# Designing a minibinder for bacterial peptide methionine sulfoxide reductase MsrA

Target sequence: MAMSFTNTINANNMSTEEKTIVLGGGCFWCIEAVFNMTKGVSSAVSGYAGGHTSDPSYQEVTTGSTGHAEVVKITYNPETISLEQILDIFFTIHDPTQLNRQGADIGTQYRSAIYYTNQEDMKIIDQVIEGLNASDQYDKKAVTEVKPLDRFYKAEVSHQDYYEKNEFAPYCSYVIKPKVRKFKTKYPDLKLK

Starting binder sequence: QETDYEAFSDDELEASLKRHVKQIHALFAEFTYPTGANEAEFQAELDEIQYNMGRIMAEQARR

Computed backbone of the complex, before any changes:
Amino acid sequence: MAMSFTNTINANNMSTEEKTIVLGGGCFWCIEAVFNMTKGVSSAVSGYAGGHTSDPSYQEVTTGSTGHAEVVKITYNPETISLEQILDIFFTIHDPTQLNRQGADIGTQYRSAIYYTNQEDMKIIDQVIEGLNASDQYDKKAVTEVKPLDRFYKAEVSHQDYYEKNEFAPYCSYVIKPKVRKFKTKYPDLKLK
Amino acid sequence: QETDYEAFSDDELEASLKRHVKQIHALFAEFTYPTGANEAEFQAELDEIQYNMGRIMAEQARR
Repeated sequence: MAMSFTNTINANNMSTEEKTIVLGGGCFWCIEAVFNMTKGVSSAVSGYAGGHTSDPSYQEVTTGSTGHAEVVKITYNPETISLEQILDIFFTIHDPTQLNRQGADIGTQYRSAIYYTNQEDMKIIDQVIEGLNASDQYDKKAVTEVKPLDRFYKAEVSHQDYYEKNEFAPYCSYVIKPKVRKFKTKYPDLKLK
Repeated sequence: QETDYEAFSDDELEASLKRHVKQIHALFAEFTYPTGANEAEFQAELDEIQYNMGRIMAEQARR
């Protein structure tokens, strides 16, 4: 009748260790879609961060006057997926070399951005960006904004889980599905389906 | 009276798709807090934009 005391002890330790990172890389529906299907990510929440106004709406952010980026708050289990792996996925599914835009989406709300919550993550972020800039993955250096997270504002309900709710819409087929395919092709061991 | 996407160049088709994406983002900005009265209008406009995107993508696939 052996009990799994080691599992109980490990479960207690693991229950205190989820981590958070906030990432912007164009339209947040795209980033959200990929991380919603990533092993080790317990939640991906679309929202706004990096600006100077409180409780912004989608309409206000779209004006460019709030300073906010479209972002996704990612909560993950570091025992299952590392921050390095999350950032590798992030830099694969968006172009970090485009200042205040992502492809055809022009505006400061679409900027490449990383907002971190602790100093240890900053070292990892710096190393990942240095490695990216030393590689030939992109022909220009990353212009990603890297700052401490001040405040995350959750976006409106209509924006949450957009890809899952609208998977076959032409918008999703044109804009989101190519990024999802790139993720699934490059990270087969990290996808949930 | 539909747009004749068969007459568009490859570049014009792609530019039109990008323009339709911007139209969808603008629509969500306009209807950030839709009332019940505006929900049908929002959906009709979204359906129209996506219908045309579907036609453009079908033409691209044919080429």

All structures and outcomes here are computed predictions, not experimental measurements.

## Candidate 1

The starting binder, our first baseline, receives K22->Q and M53->R. K22, on helix 1, grazes target A104; M53, on helix 2, packs against target P170, Y171 and Y174. Would these mutations be expected to raise or lower binding?

Result: Lower it sharply, most likely. No reliable binding position emerges. Arginine probably brings a poorly compensated charge to a surface of rings that suits methionine, although K22->Q may contribute.

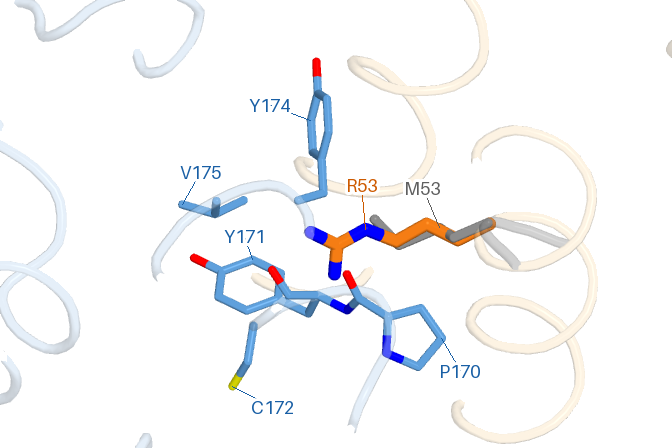
Binder M53->R, with the designs superimposed, near target P170, Y171 and Y174; in close-ups the old side chain is gray, the new orange and target residues blue. Throughout, dashed lines are the polar contacts of just the one model drawn; the discussion ignores those that don't recur across predictions.

## Candidate 2

L17->A and I24->V both shorten side chains on helix 1. L17 rests on target Y174, and I24 on target Y171. What happens to predicted affinity?

Result: It falls. A17 still meets Y174, and V24 touches Y171 and target W29, but binder E14 stops packing on Y174. Smaller hydrophobic groups probably cover the tyrosines less fully.

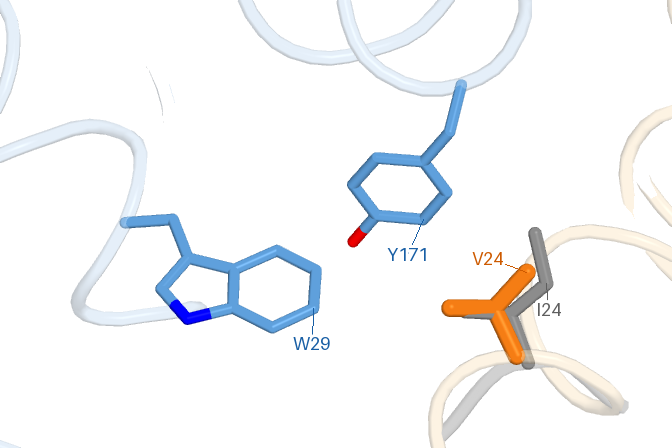
Binder I24->V beside target W29 and Y171.

## Candidate 3

This candidate carries E14->D and I24->R on helix 1. E14 hydrogen-bonds to and packs against target Y174, while I24 contacts target Y171. Where does it stand against the baseline in predicted binding?

Result: Far behind. The binder docks differently: D14 brushes target Q119, and R24 forms a salt bridge with target D126 and lies against V146. A shorter acid and a charge in place of isoleucine may both disfavor the original site, and the new salt bridge does not compensate.

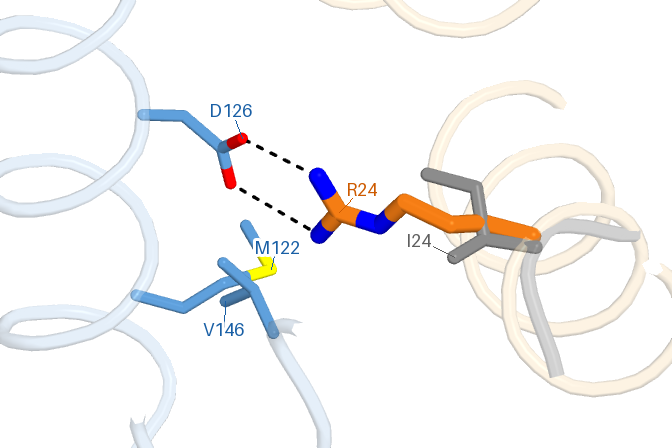
Binder I24->R, with the designs superimposed, near target M122, D126 and V146.

## Candidate 4

The mutations are L17->R on helix 1 and Q50->Y on helix 2. L17 contacts target Y174; Q50 packs on target P170 and hydrogen-bonds to the backbone of Y171. Does the pair enhance predicted binding?

Result: No, it greatly reduces it, and the binder cannot be placed with confidence. Arginine may suit the hydrophobic contact poorly, and a rigid tyrosine is unlikely to reproduce glutamine's backbone bond.

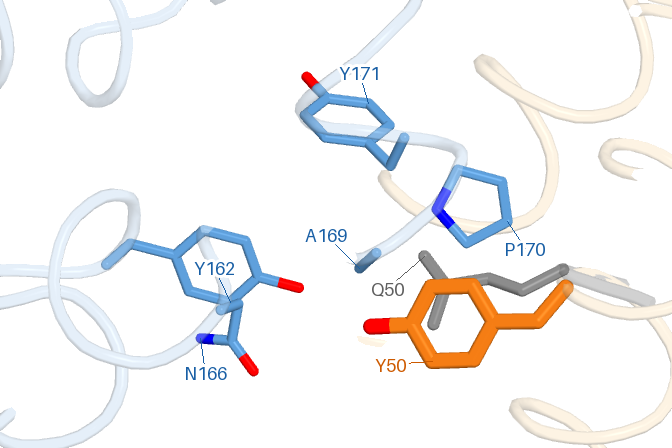
Binder Q50->Y, with the designs superimposed, near target Y162, P170 and Y171.

## Candidate 5

Helix 1 receives E14->Y and F28->Y. E14 bonds to target Y174, and F28 nestles among target W29, Y58, H159 and Y162. Should we expect stronger or weaker binding than the baseline's?

Result: Much weaker, most likely. Y14 only skims Y174, without the hydrogen bond. Y28 keeps the same neighbors, and binder H25 gains contact with target C27. The lost bond is a plausible cause, but the added hydroxyl at 28 could also be costly in an aromatic pocket.

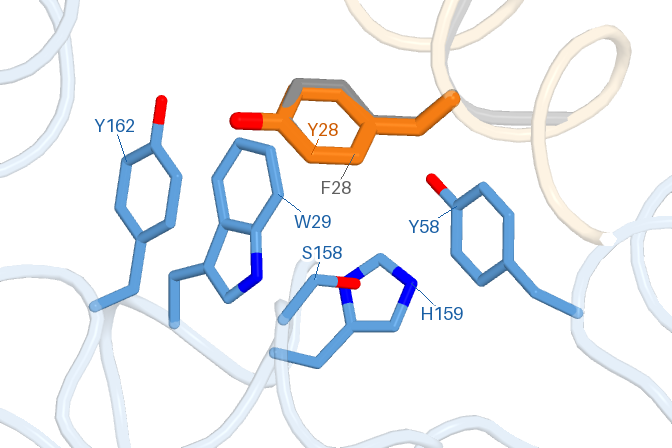
Binder F28->Y among target W29, Y58, H159 and Y162.

## Candidate 6

Here K18->Q joins Y51->S. K18, on helix 1, leans on A104 in a target loop; Y51, on helix 2, has no consistent target contact. How does predicted affinity respond?

Result: It rises, and both mutations enter the baseline. Q18 still leans on A104, and S51 stays out of contact, so the contacts do not explain the gain. A neutral amide may sit more easily than a charge beside alanine, but neither mutation is tested alone.

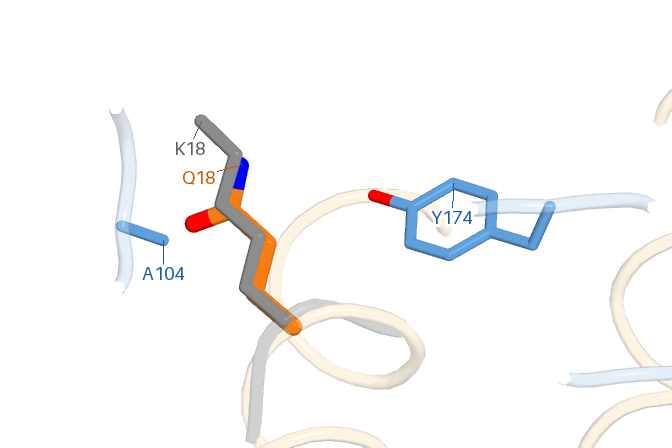
Binder K18->Q near target A104 and Y174.

## Candidate 7

F28->R on helix 1 is paired with Y33->F in the following loop. F28 occupies the pocket of target W29, Y58, H159 and Y162, while Y33 packs against target E156. Where does this candidate rank in predicted binding?

Result: Far behind the baseline, with no dependable docking. Arginine can stack on aromatic rings, but burying its charge here probably costs too much. Losing the hydroxyl of Y33 may also matter.

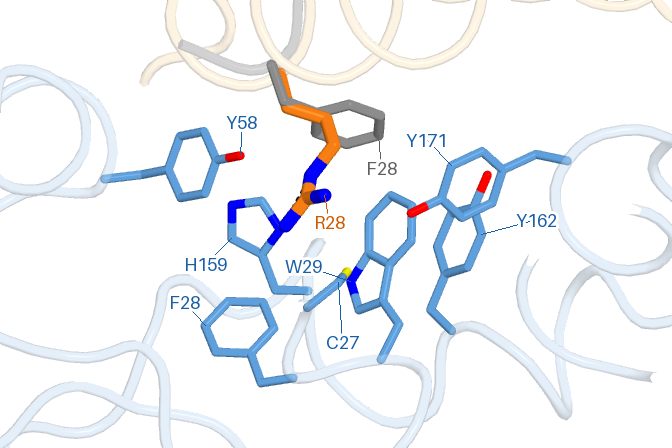
Binder F28->R among target W29, Y58, H159, Y162 and Y171.

## Candidate 8

The mutations are E14->L on helix 1 and M57->F on helix 2. E14 hydrogen-bonds to target Y174, and M57 lies across target P170, S173 and Y174. Is binding predicted to improve?

Result: No, it drops steeply, and the arrangement of the complex becomes uncertain. Leucine cannot make glutamate's hydrogen bond, and a stiff phenyl ring may fit less well than flexible methionine.

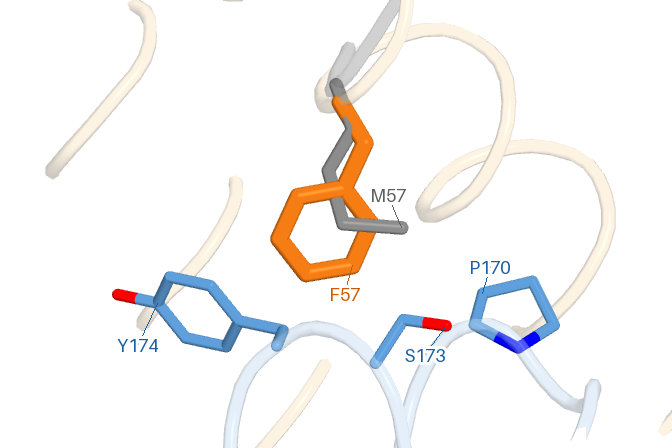
Binder M57->F, with the designs superimposed, beside target P170, S173 and Y174.

## Candidate 9

Helix 2 receives E45->R and Q50->E. E45 makes no lasting target contact; Q50 touches target P170 and bonds to the backbone of Y171. Would the pair be expected to raise or lower binding?

Result: Raise it, most likely, so both mutations join the baseline. E50 keeps the P170 contact and backbone bond and also packs on Y171, while R45 stays out of contact. Glutamate has glutamine's reach, and its carboxylate may accept a backbone hydrogen bond more strongly. An indirect contribution from R45 remains possible.

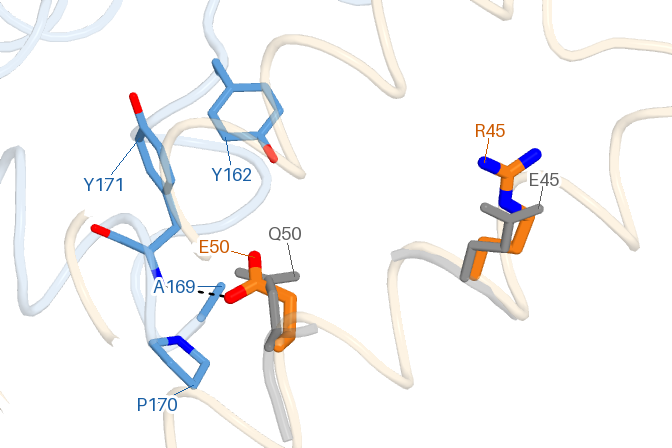
Binder Q50->E and E45->R, shown with target Y162, A169, P170 and Y171.

## Candidate 10

H25->M and A29->H lie a turn apart on helix 1. H25 hydrogen-bonds to target Y110 and Y171 and packs on the latter; A29 sits against target Y58 and Q59. What happens to predicted affinity?

Result: It falls sharply, leaving no trustworthy model of the complex. Methionine cannot replace histidine's hydrogen bonds, and a ring at 29 may crowd a space that suits alanine.

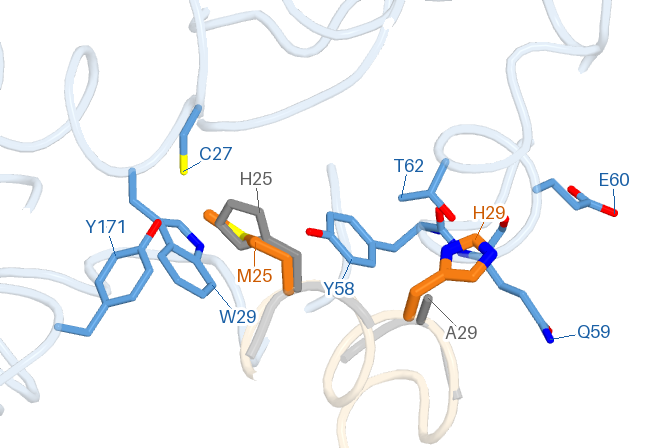
Binder H25->M and A29->H, with the designs superimposed, near target W29, Y58, Q59 and Y171.

## Candidate 11

A37->E alters a binder loop, and E59->V alters helix 2. Neither original residue regularly touches the target. Where does predicted binding stand relative to the baseline?

Result: About level, and neither mutation is kept. The new side chains also make no regular contact, which probably explains the tolerance.

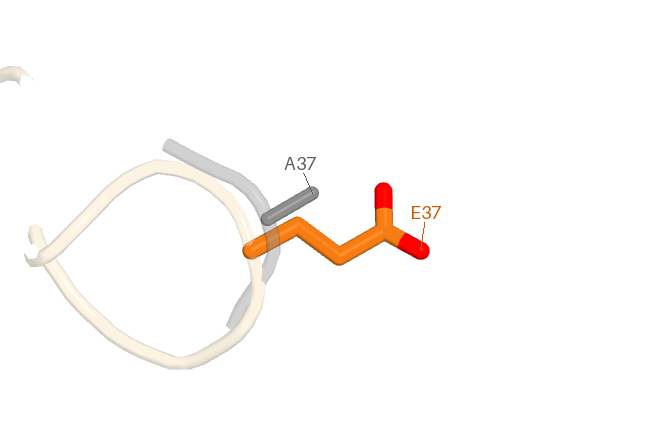
Binder A37->E, with no target residue close enough to draw.

## Candidate 12

This candidate combines E6->D with A37->E. Both are binder loop positions without persistent target contacts. Does it enhance predicted binding?

Result: No, binding is essentially unaltered, and the baseline stays. D6 and E37 remain off the interface, where acidic groups can presumably stay in water.

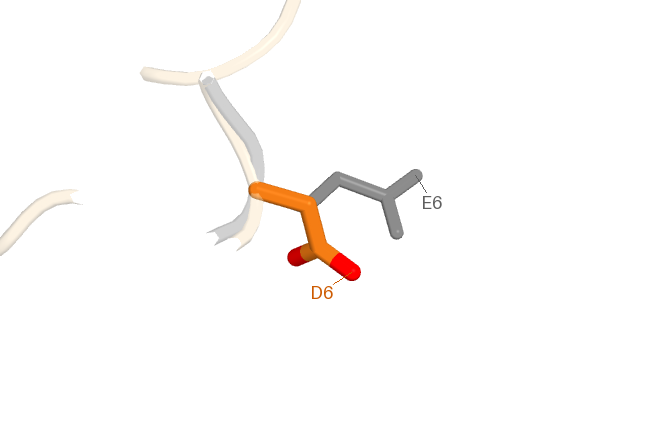
Binder E6->D, with no target residue near enough to show.

## Candidate 13

Helix 1 receives L17->I and F28->L. L17 packs on target Y174, and F28 on target W29, Y58, H159 and Y162. Should binding be expected to go up or down?

Result: Far down, most likely; no convincing placement is found. Both mutations preserve hydrophobicity, so shape probably matters: leucine lacks a flat ring for the pocket, and isoleucine branches closer to the backbone, which suits a helix less well.

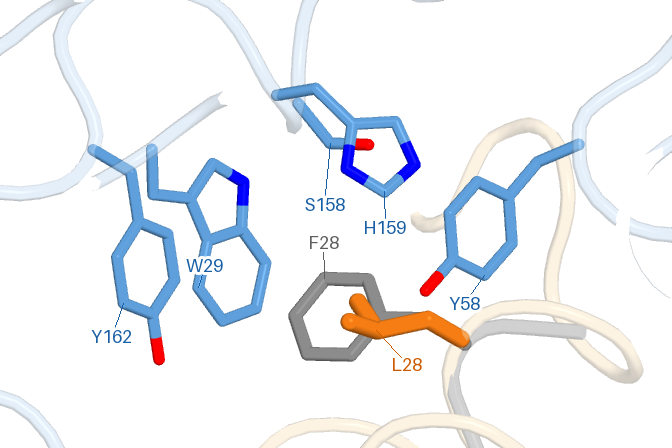
Binder F28->L among target W29, Y58, H159 and Y162.

## Candidate 14

V21->K on helix 1 accompanies E50->Y on helix 2. V21 fits against target Y171, Y174 and V175; E50 packs on target P170 and Y171 and bonds to the latter's backbone. How does predicted affinity change?

Result: It drops greatly, and the binder's position is unresolved. Lysine would put a long, charged chain into a hydrophobic niche, while tyrosine probably forfeits the backbone bond.

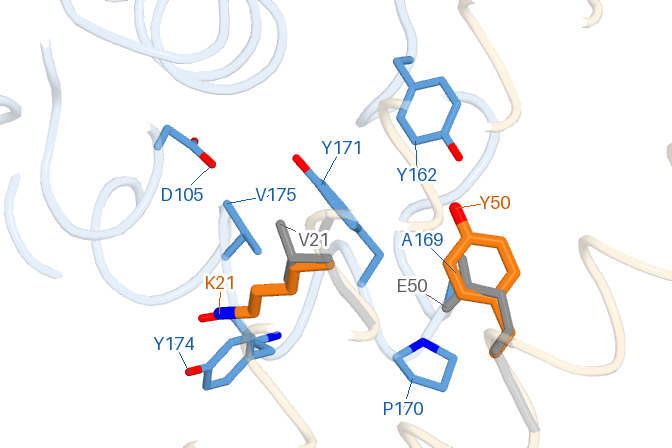
Binder E50->Y and V21->K, with the designs superimposed, near target P170, Y171, Y174 and V175.

## Candidate 15

The mutations are H25->S on helix 1 and T32->K in the loop. H25 bonds to target Y110 and Y171, whereas T32 only brushes target Q59 and E156. Where does this candidate stand in predicted binding?

Result: Far behind the baseline, without a credible docked structure. Serine is polar but probably too short to bridge the tyrosines. The part played by K32 is unknown.

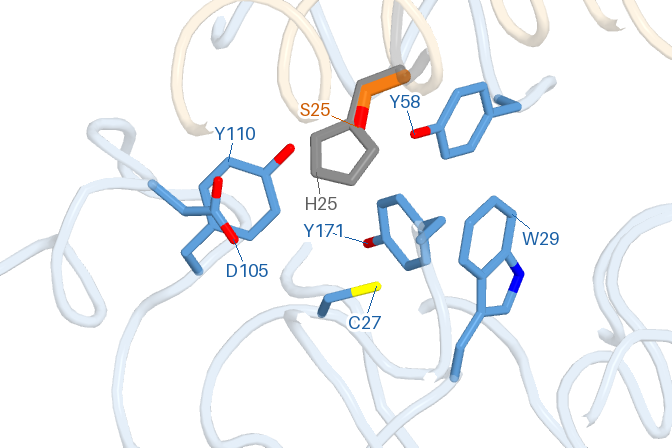
Binder H25->S, with the designs superimposed, near target Y58, Y110 and Y171.

## Candidate 16

A29->S on helix 1 comes with E50->D on helix 2. A29 contacts target Y58 and Q59; E50 packs on target P170 and Y171 and bonds to the Y171 backbone. Do these mutations enhance predicted binding?

Result: No, they reduce it greatly. S29 keeps Y58 and bonds to target T62 but leaves Q59, while D50 retains only P170. Binder H25 trades its bond to target Y110 for one to Y58 and gains contact with C27. Binder V21 loses target V175, and binder M53 loses Y171. Aspartate is probably too short for the backbone bond, though either mutation could drive the rearrangement.

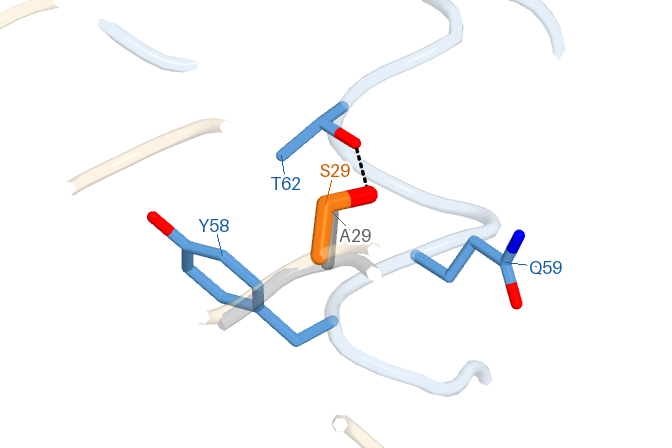
Binder A29->S beside target Y58, Q59 and T62.

## What the target wants

The best design is candidate 9, carrying K18->Q, E45->R, Q50->E and Y51->S. It has a confidently modelled interface and is predicted to bind far better than the starting binder.

Final sequence: QETDYEAFSDDELEASLQRHVKQIHALFAEFTYPTGANEAEFQARLDEIESNMGRIMAEQARR

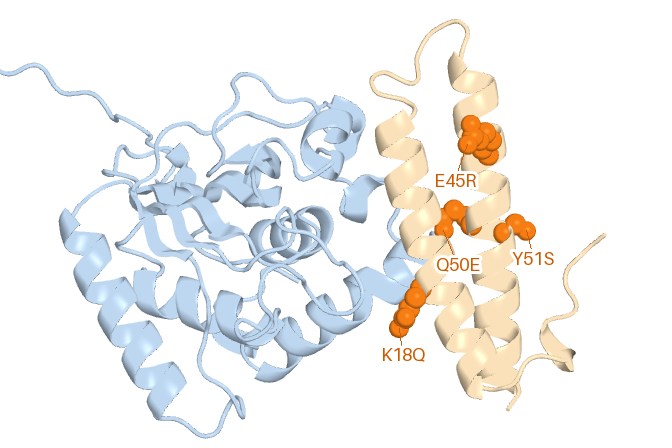
The whole final complex, with the target pale blue, the binder pale orange and side chains that differ from the start as orange spheres.

Because mutations come in pairs, preferences at single positions are inferences. The predictions favor covering target P170, Y171, Y174 and V175 with well-fitted hydrophobic side chains: binder L17, V21 and I24, together with flexible M53 and M57. They favor phenylalanine at binder position 28 for the pocket of target W29, Y58, H159 and Y162, with a small alanine at 29.

Favored polar groups have the right reach: binder E14 for target Y174, H25 for target Y110 and Y171, and E50 for the Y171 backbone. At the edges, the best design has Q18 on target A104 and Y33 on target E156, while binder positions 6, 37 and 59 appear tolerant.

The predictions argue against positive charges at the hydrophobic contacts, against shortening the hydrogen-bonding side chains, and against new rings at binder positions 14, 29, 50 and 57.